Side-chain replacements in a minibinder against a Prochlorococcus peptidylprolyl isomerase

The starting design was a helical minibinder of 75 residues, modelled with its first helix lying along a peptidylprolyl isomerase from Prochlorococcus. All structures and binding outcomes here were computed, and none has experimental support.

Target sequence: MTKAGLKVKINALPDNHISIELEVPAARCKSSYDAALSRLGSAIRLPGFRPGKIPKQVIIQQIGIARIKAAALEKLIDMTWKEAIVQESIEPISEAQLKEELQTLVDRFSPDRSVTFTLEAEVAAANKQEEE

Starting binder sequence: SENIVIYLYSLLRRIRQLRYRYRRRRRREGGEEAEIIEAALERLIAIVDSELISGEPTEETYQELTRRLEEILSQ

Co-folded model of the target and the binder:
């Protein structure tokens, strides 16, 4: 069972690698975007605004949509990878490598839609039980 | 500067990959050298994170952090 309906598709690759395709539902994309907006916005110092009272539209203007999307994606990829390896009982022996270029994902990312991306990792070799 | 932020996130992912490699090497083979490199990579990760959340990184920021990574990896 994955959080908010995370869809996972796994394919075996040569040399003990796997490919994991993750589809993250729009609700989680929105949550990650809002969290990134809050994180980045809390670091802003602007004349004329009280800390914590900067309107969201002003924060977006100062930081830029792409930076917020990149921060949201980075956290989302990390969180969903950790969830996926637990859910699928995967024992990775390498860090997950993003197959897509990050800029491409940032361009596609929206808090109002799902996002799909692929991670690749090396896994431990499976033990064989058929000795006889 | 939008490009620079993306480049810094890509660098961050690369540094994390390298940290994982040295962490695994330390666990398998031991060695003070792998431990030292792993720690240096962790410090660099913290700096890149700080730039991404609260900094205003420039092209020079990216070039300097990339240079520091290369220094950590070279003997």
């Amino acid at each position: 069972m994955t959080k908010a309906g995370l869809k996972v598709k796994i394919n075996a690759l040569p040399d003990n690698h796997i490919s994991i395709e993750l589809e993250v539902p729009a609700a989680r994309c929105k949550s990650s975007y809002d969290a990134a907006l809050s994180r980045l916005g809390s670091a802003i110092r602007l004349p004329g605004f009280r800390p914590g009272k900067i309107p969201k539209q002003v924060i977006i203007q100062q930081i830029g949509i792409a930076r917020i999307k990149a921060a949201a994606l980075e956290k989302l990829i990390d969180m969903t990878w950790k969830e996926a390896i637990v859910q699928e009982s995967i024992e990775p022996i390498s860090e997950a490598q993003l197959k897509e270029e990050l800029q491409t994902l940032v361009d596609r990312f929206s808090p109002d839609r799902s996002v799909t991306f692929t991670l690749e990792a090396e896994v431990a070799a499976a033990n064989k039980q058929e000795e006889e | 500067s939008e490009n620079i932020v993306i480049y810094l996130y890509s660098l961050l992912r690369r540094i994390r990959q390298l940290r994982y490699r040295y962490r695994r090497r330390r666990r398998r083979e031991g060695g003070e050298e792998a431990e030292i490199i792993e720690a240096a990579l962790e410090r660099l990760i913290a700096i890149v994170d700080s730039e991404l959340i609260s900094g205003e990184p420039t092209e020079e920021t990216y070039q300097e952090l990339t240079r520091r990574l290369e220094e950590i990896l070279s003997q």

Near the beginning of that helix, binder E2 and V5 rested on target A66 and R67, I6 on target L102, Q103 and V106, and Y9 on target A70, A71, E74 and L102. Binder R13 and R16 formed salt bridges with target E74. Farther along, binder Q17, Y20 and R24 met the target loop from P92 to Q97. At the end of the second helix and in the following loop, the backbone of binder E51, L52 and G55 hydrogen-bonded to target R67. Each mutant was built from and compared with the reference, the best design up to that point, initially this one.

The replacement G55P made predicted binding much weaker. Proline kept this loop position's backbone hydrogen bond to target R67, but binder E51 lost its own. Binder S54 bonded to R67 instead, and I53 settled against target L40. Glycine permits backbone angles that other residues disfavor, so the loop may have depended on that freedom.

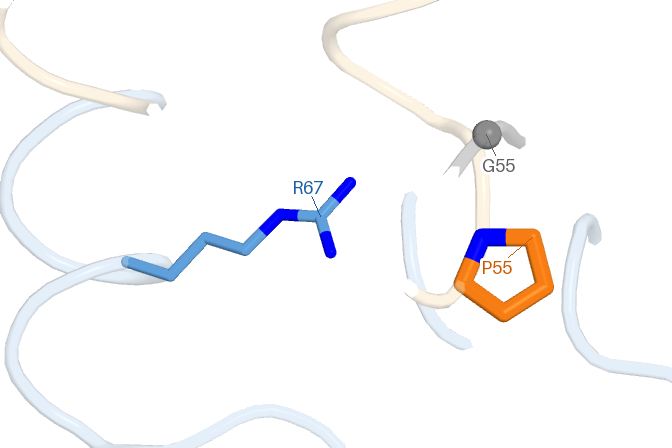
G55P near target R67, with the old binder laid onto the new pose; in close-ups, old side chains are gray, new ones orange and target residues blue. Only one of the repeated predictions is pictured each time, with dashes for its possible hydrogen bonds; the discussion ignores those that don't recur across predictions.

Combining L52F with G55Y caused a large decrease in predicted affinity. Both original residues had bonded to target R67 through their backbone, whereas the mutant could not be placed reliably. Aromatic bulk may have distorted this turn, though neither replacement can be blamed individually.

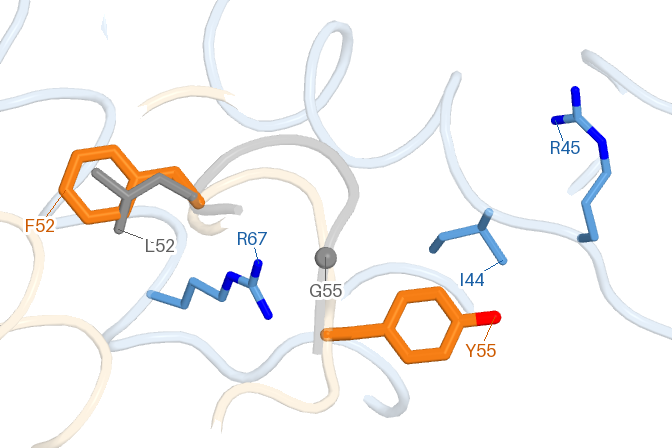
L52F and G55Y laid onto the reference pose, with target I44, R45 and R67.

The mutant carrying Y20N and I53S underperformed by a wide margin in silico. Binder Y20 had covered target I93, S94 and E95 and hydrogen-bonded to the backbone of P92; the smaller asparagine reached only E95. Serine, like isoleucine at binder position 53, merely grazed the target. Binder Q17 and R24 found new polar partners in target A96 and E95, but R24 left target I93 and Y9 left target L102. The new bonds may have been poor compensation for the lost packing.

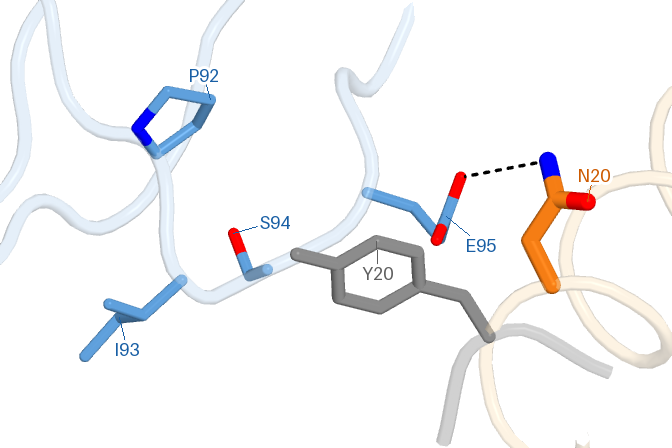
Y20N beside target P92, I93, S94 and E95.

P57Y was predicted to be strongly deleterious. The binder's loop proline had only brushed target R67, while tyrosine packed against it and added a hydrogen bond. However, a backbone bond to R67 shifted from binder E51 to I53. Proline's rigidity may have mattered more to the loop than the extra contact did.

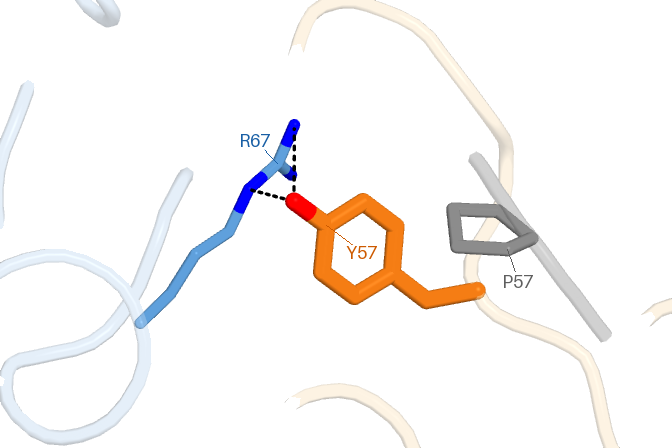
P57Y beside target R67.

With L12R, predicted affinity increased. Leucine in the first helix had lightly touched target E74, and arginine made similarly light contact with target D78. The larger change was at binder R16, which exchanged its salt bridge with target E74 for bridges with D78 and E95. Added positive charge plausibly suited this acidic surface and let the neighboring arginine find other partners. This mutant became the reference.

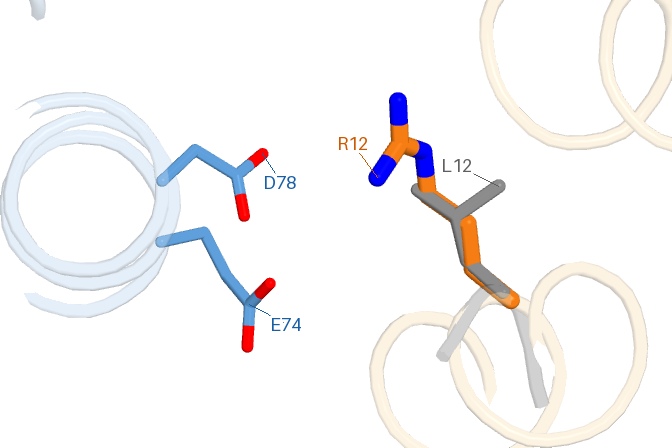
L12R with target E74 and D78.

Predicted binding was far weaker when I6R and R13L were introduced together, and no dependable pose emerged. The pair put a charge where binder I6 had met target L102, Q103 and V106, and removed the charge that paired binder R13 with target E74. Either mismatch could have been responsible.

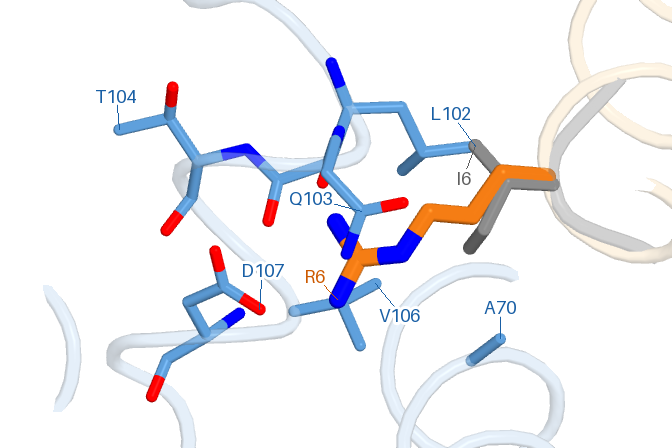
I6R laid onto the reference pose, with target A70, L102, Q103, T104, V106 and D107.

R13K with Y20K lowered predicted affinity sharply, leaving the binder's placement uncertain. Lysine preserved the charge at binder position 13, but lacks the broad guanidinium group that had engaged target E74. At position 20 it removed the ring lying on target I93 and S94. The two effects could not be separated.

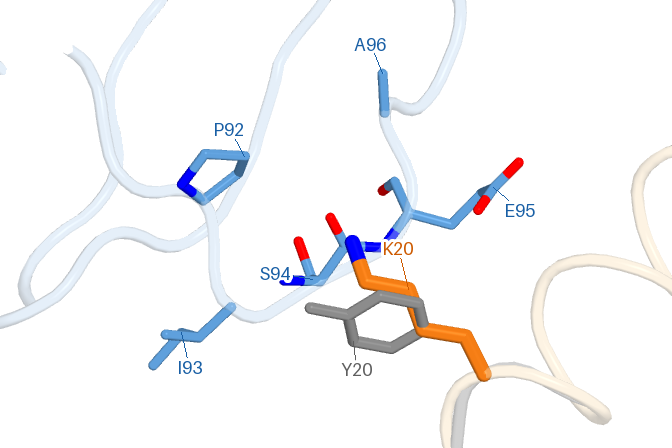
Y20K laid onto the reference pose, with target P92, I93, S94, E95 and A96.

The pair Y9L and I53F was predicted to be highly deleterious and yielded no convincing complex. Leucine may have been too small to span target A70, A71, E74 and L102 as binder Y9 had. Phenylalanine also enlarged a residue at the edge of the interface, near target R39, L40 and A43, so the cause remained open.

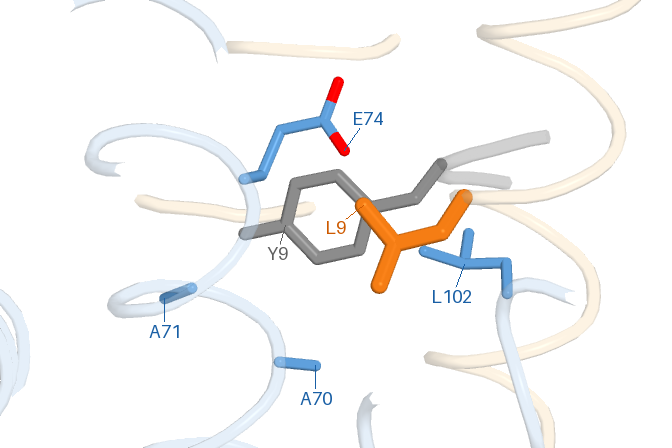
Y9L with target A70, A71, E74 and L102.

Y20F was predicted to be neutral. Without the hydroxyl, the hydrogen bond to the backbone of target P92 disappeared, but the ring still lay across target I93 and S94 and also met E95. This suggested that the aromatic surface supplied most of the position's value. The reference kept tyrosine.

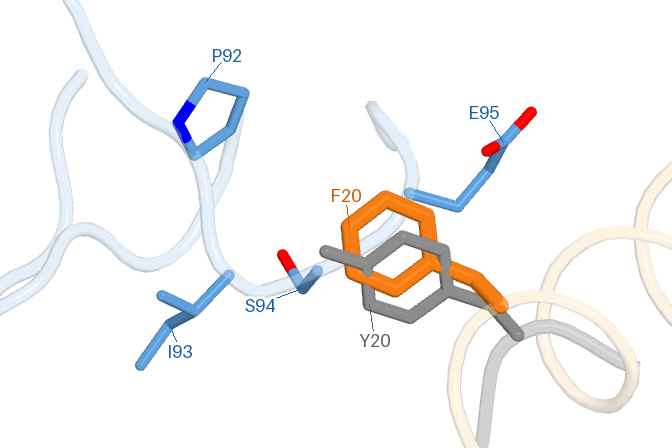
Y20F against target P92, I93, S94 and E95.

Together, V5P and R24N left predicted affinity essentially unchanged and were not retained. Proline packed against target R67 as valine had, and was perhaps tolerated because it lay near the start of the helix. Asparagine largely withdrew from target I93, and binder Y20 lost its bond to target P92, again suggesting that this bond was dispensable.

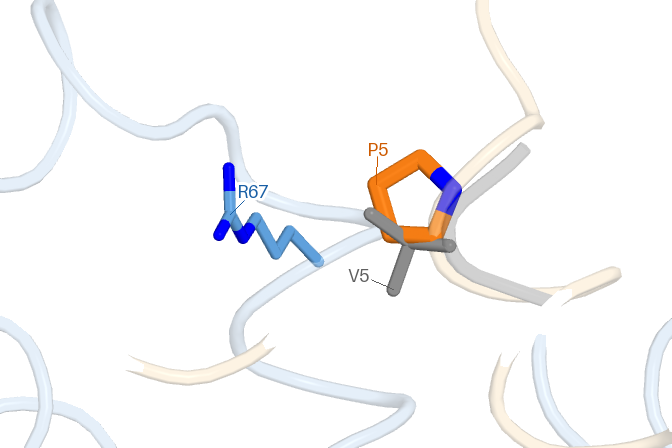
V5P beside target R67.

Y9F gave weaker predicted binding. Phenylalanine retained the packing on target A70, A71, E74 and L102, while binder R12 gained a salt bridge with E74 and binder R13 packed against it. These contacts did not explain the decline, although a ring with a polar group may be better suited to a site bordering a carboxylate.

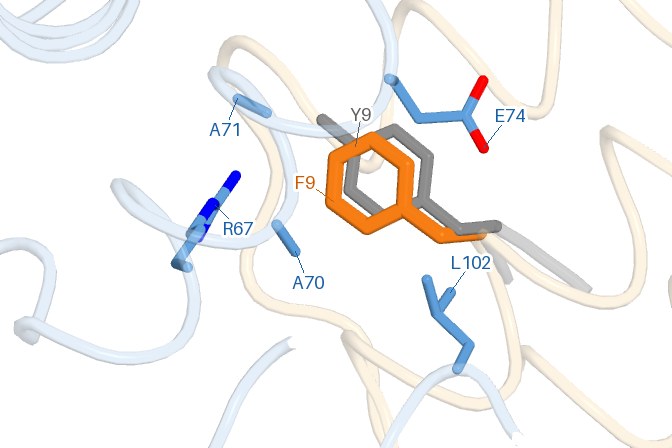
Y9F with target R67, A70, A71, E74 and L102.

The mutant with V5I and D49E outperformed the reference in silico. Isoleucine maintained the contact with target R67, offering slightly more hydrocarbon to its long side chain. Neither acid at binder position 49 consistently touched the target, though glutamate generally favors helices more than aspartate does. Binder R12 also gained a salt bridge with target E74. Neither replacement could be credited alone, and both passed into the new reference.

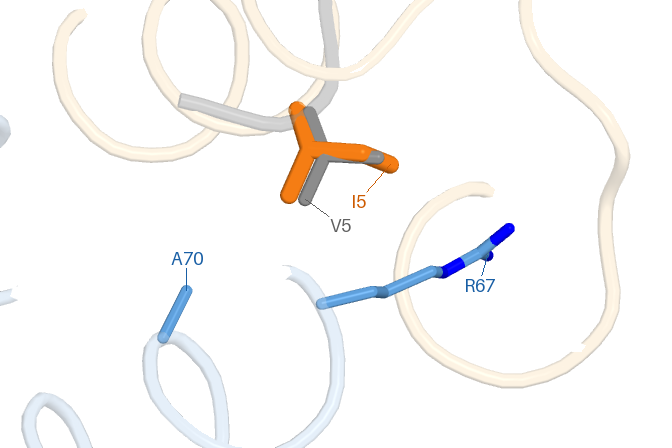
V5I beside target R67 and A70.

Y9W with R24M made no appreciable difference to predicted binding. Tryptophan covered target A70, E74 and L102, as tyrosine had, and also reached A71. Methionine gave up the packing and backbone hydrogen bond that binder R24 had made with target I93, while binder R13 gained a salt bridge with target D78. Both replacements may have been tolerated, or their effects may have cancelled. The reference stood.

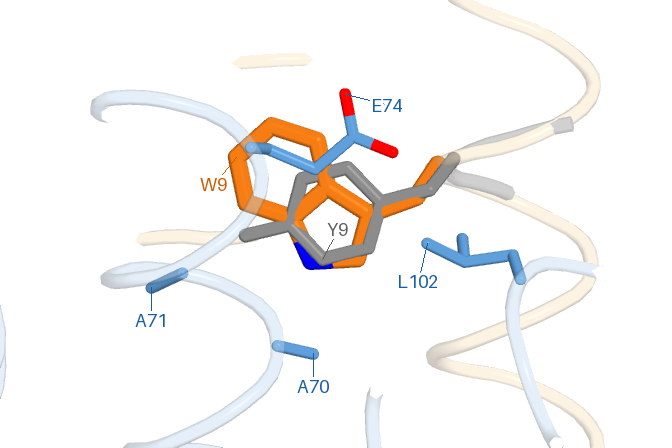
Y9W with target A70, A71, E74 and L102.

Predicted affinity fell steeply with L52T and G55R. Both positions kept their backbone bonds to target R67, but binder E51 lost its bond and S54 gained one, as had happened with G55P. The recurrence pointed to the loss of glycine, although threonine, a poorer helix former than leucine, may have contributed.

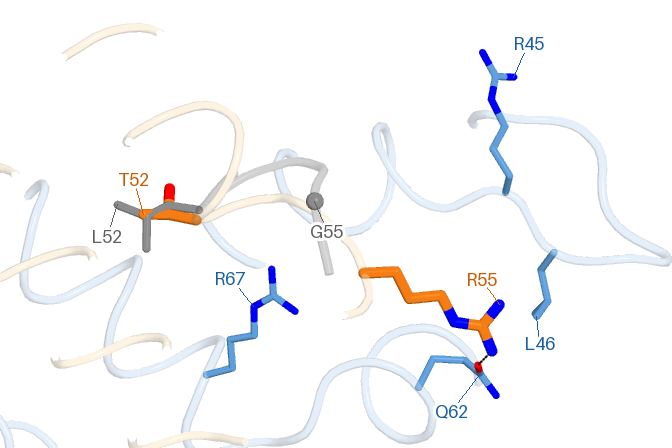
L52T and G55R with target R45, L46, Q62 and R67, the old binder laid onto the new pose.

R24M paired with P57A greatly underperformed in silico. Neither new side chain held a contact with the target. Binder E51 and G55 lost their bonds to target R67, and binder R16 no longer packed on target E95; new links from binder I53 to target R67 and from binder R13 to target D78 did not make up the difference. Because R24M had appeared in a neutral mutant, losing the loop proline was the likelier cause.

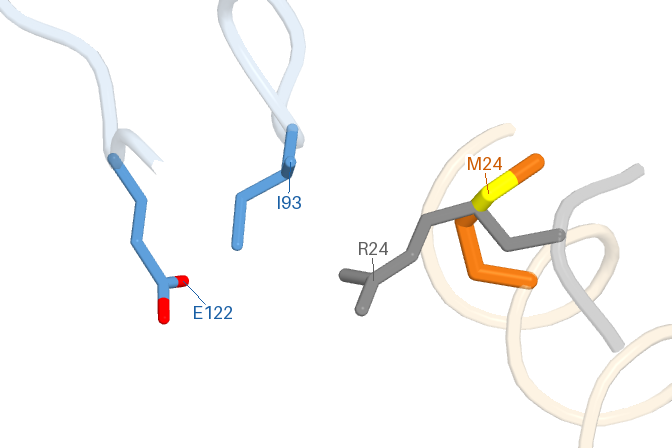
R24M with target I93 and E122.

I53Y left predicted binding about where it had been. Isoleucine had skimmed target R39, L40, A43 and R67, whereas tyrosine packed against R39. This peripheral position evidently had room for a ring, which cast suspicion on Y9L in the earlier pairing with I53F. The replacement was not carried forward.

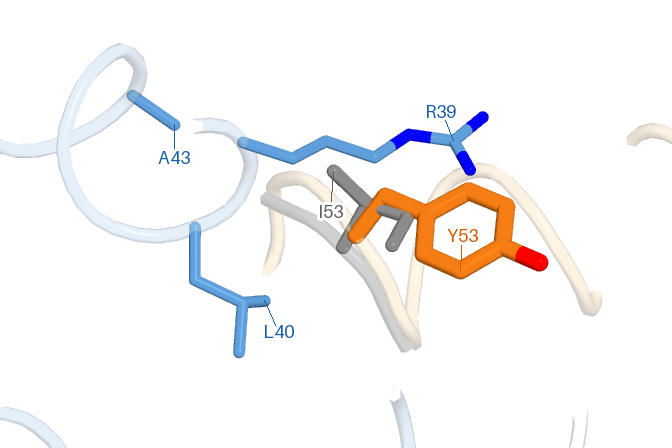
I53Y near target R39, L40 and A43.

The combination of R13Y and P57A was predicted to be severely deleterious, and the model offered no trustworthy pose. Tyrosine could not reproduce the salt bridge from binder R13 to target E74, and alanine removed the proline near target R67. Either loss might have sufficed.

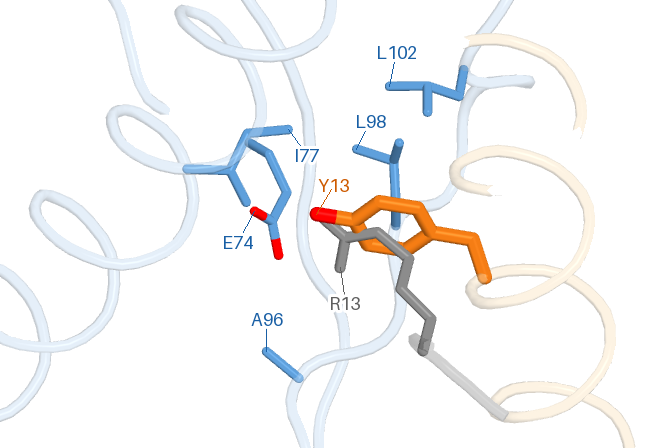
R13Y with target E74, I77, A96, L98 and L102.

For Y9W with R12A, predicted binding was much weaker, with no well-defined placement on the target. Alanine eliminated the salt bridges from binder R12 to target E74 and D78. Since tryptophan had fitted over target A70 and L102 in a neutral mutant, the missing arginine was the more probable explanation.

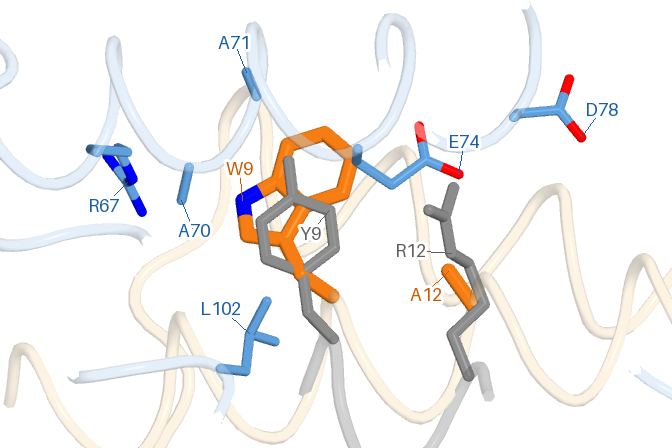
Y9W and R12A with target R67, A70, A71, E74, D78 and L102.

Y9F with R16M produced a large drop in predicted affinity. Phenylalanine preserved the ring's packing and added target A71. Methionine still lay against target E95 but could not form the salt bridge with target D78, which binder R13 took up. Y9F alone had caused a smaller decline in an earlier reference, so removing the charge probably added to the penalty.

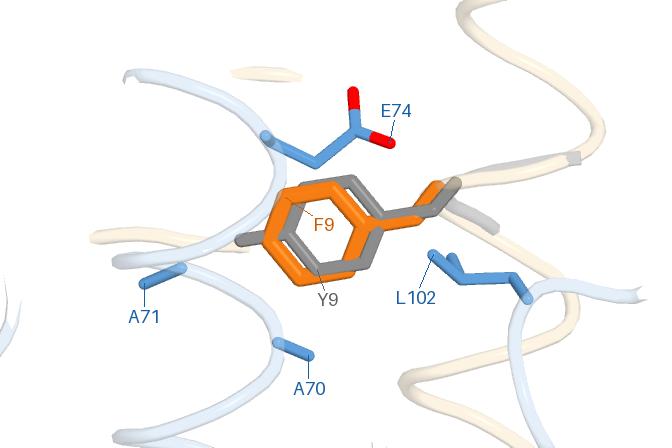
Y9F beside target A70, A71, E74 and L102.

The best design overall carried V5I, L12R and D49E. It had a confidently modelled interface and stronger predicted binding than the starting design.

Final binder sequence: SENIIIYLYSLRRRIRQLRYRYRRRRRREGGEEAEIIEAALERLIAIVESELISGEPTEETYQELTRRLEEILSQ

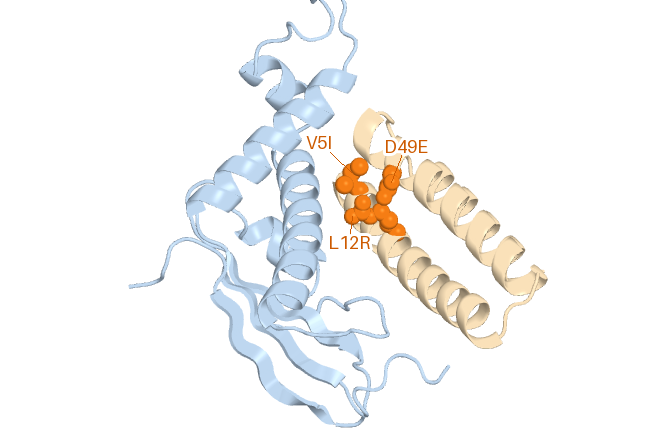
The whole final complex, with the target pale blue, the binder pale orange and side chains that differ from the start as orange spheres.

Against this target, the predictions favor a helix with nonpolar packing at one end and positive charge in the middle. The best design used isoleucines at binder positions 5 and 6 to meet target R67 and the patch around L102 and V106. Position 9 appears to need a large ring with a polar group over target A70, E74 and L102: tyrosine served, tryptophan was tolerated in one pairing, and phenylalanine was less favorable. Arginines at binder positions 12, 13 and 16 complement target E74 and D78, although the evidence against removing them comes from double mutants. Binder position 20 favors an aromatic ring on the target's I93 to E95 stretch, with the hydroxyl optional, while positions 24 and 53 appear more permissive.

The predictions also favor keeping binder G55 and P57, which probably shape the turn that presents backbone oxygens to target R67. The changes to avoid are those that alter this turn, strip charge from opposite the acidic patch, or trade the aromatic rings for nonaromatic side chains, even when new contacts appear elsewhere.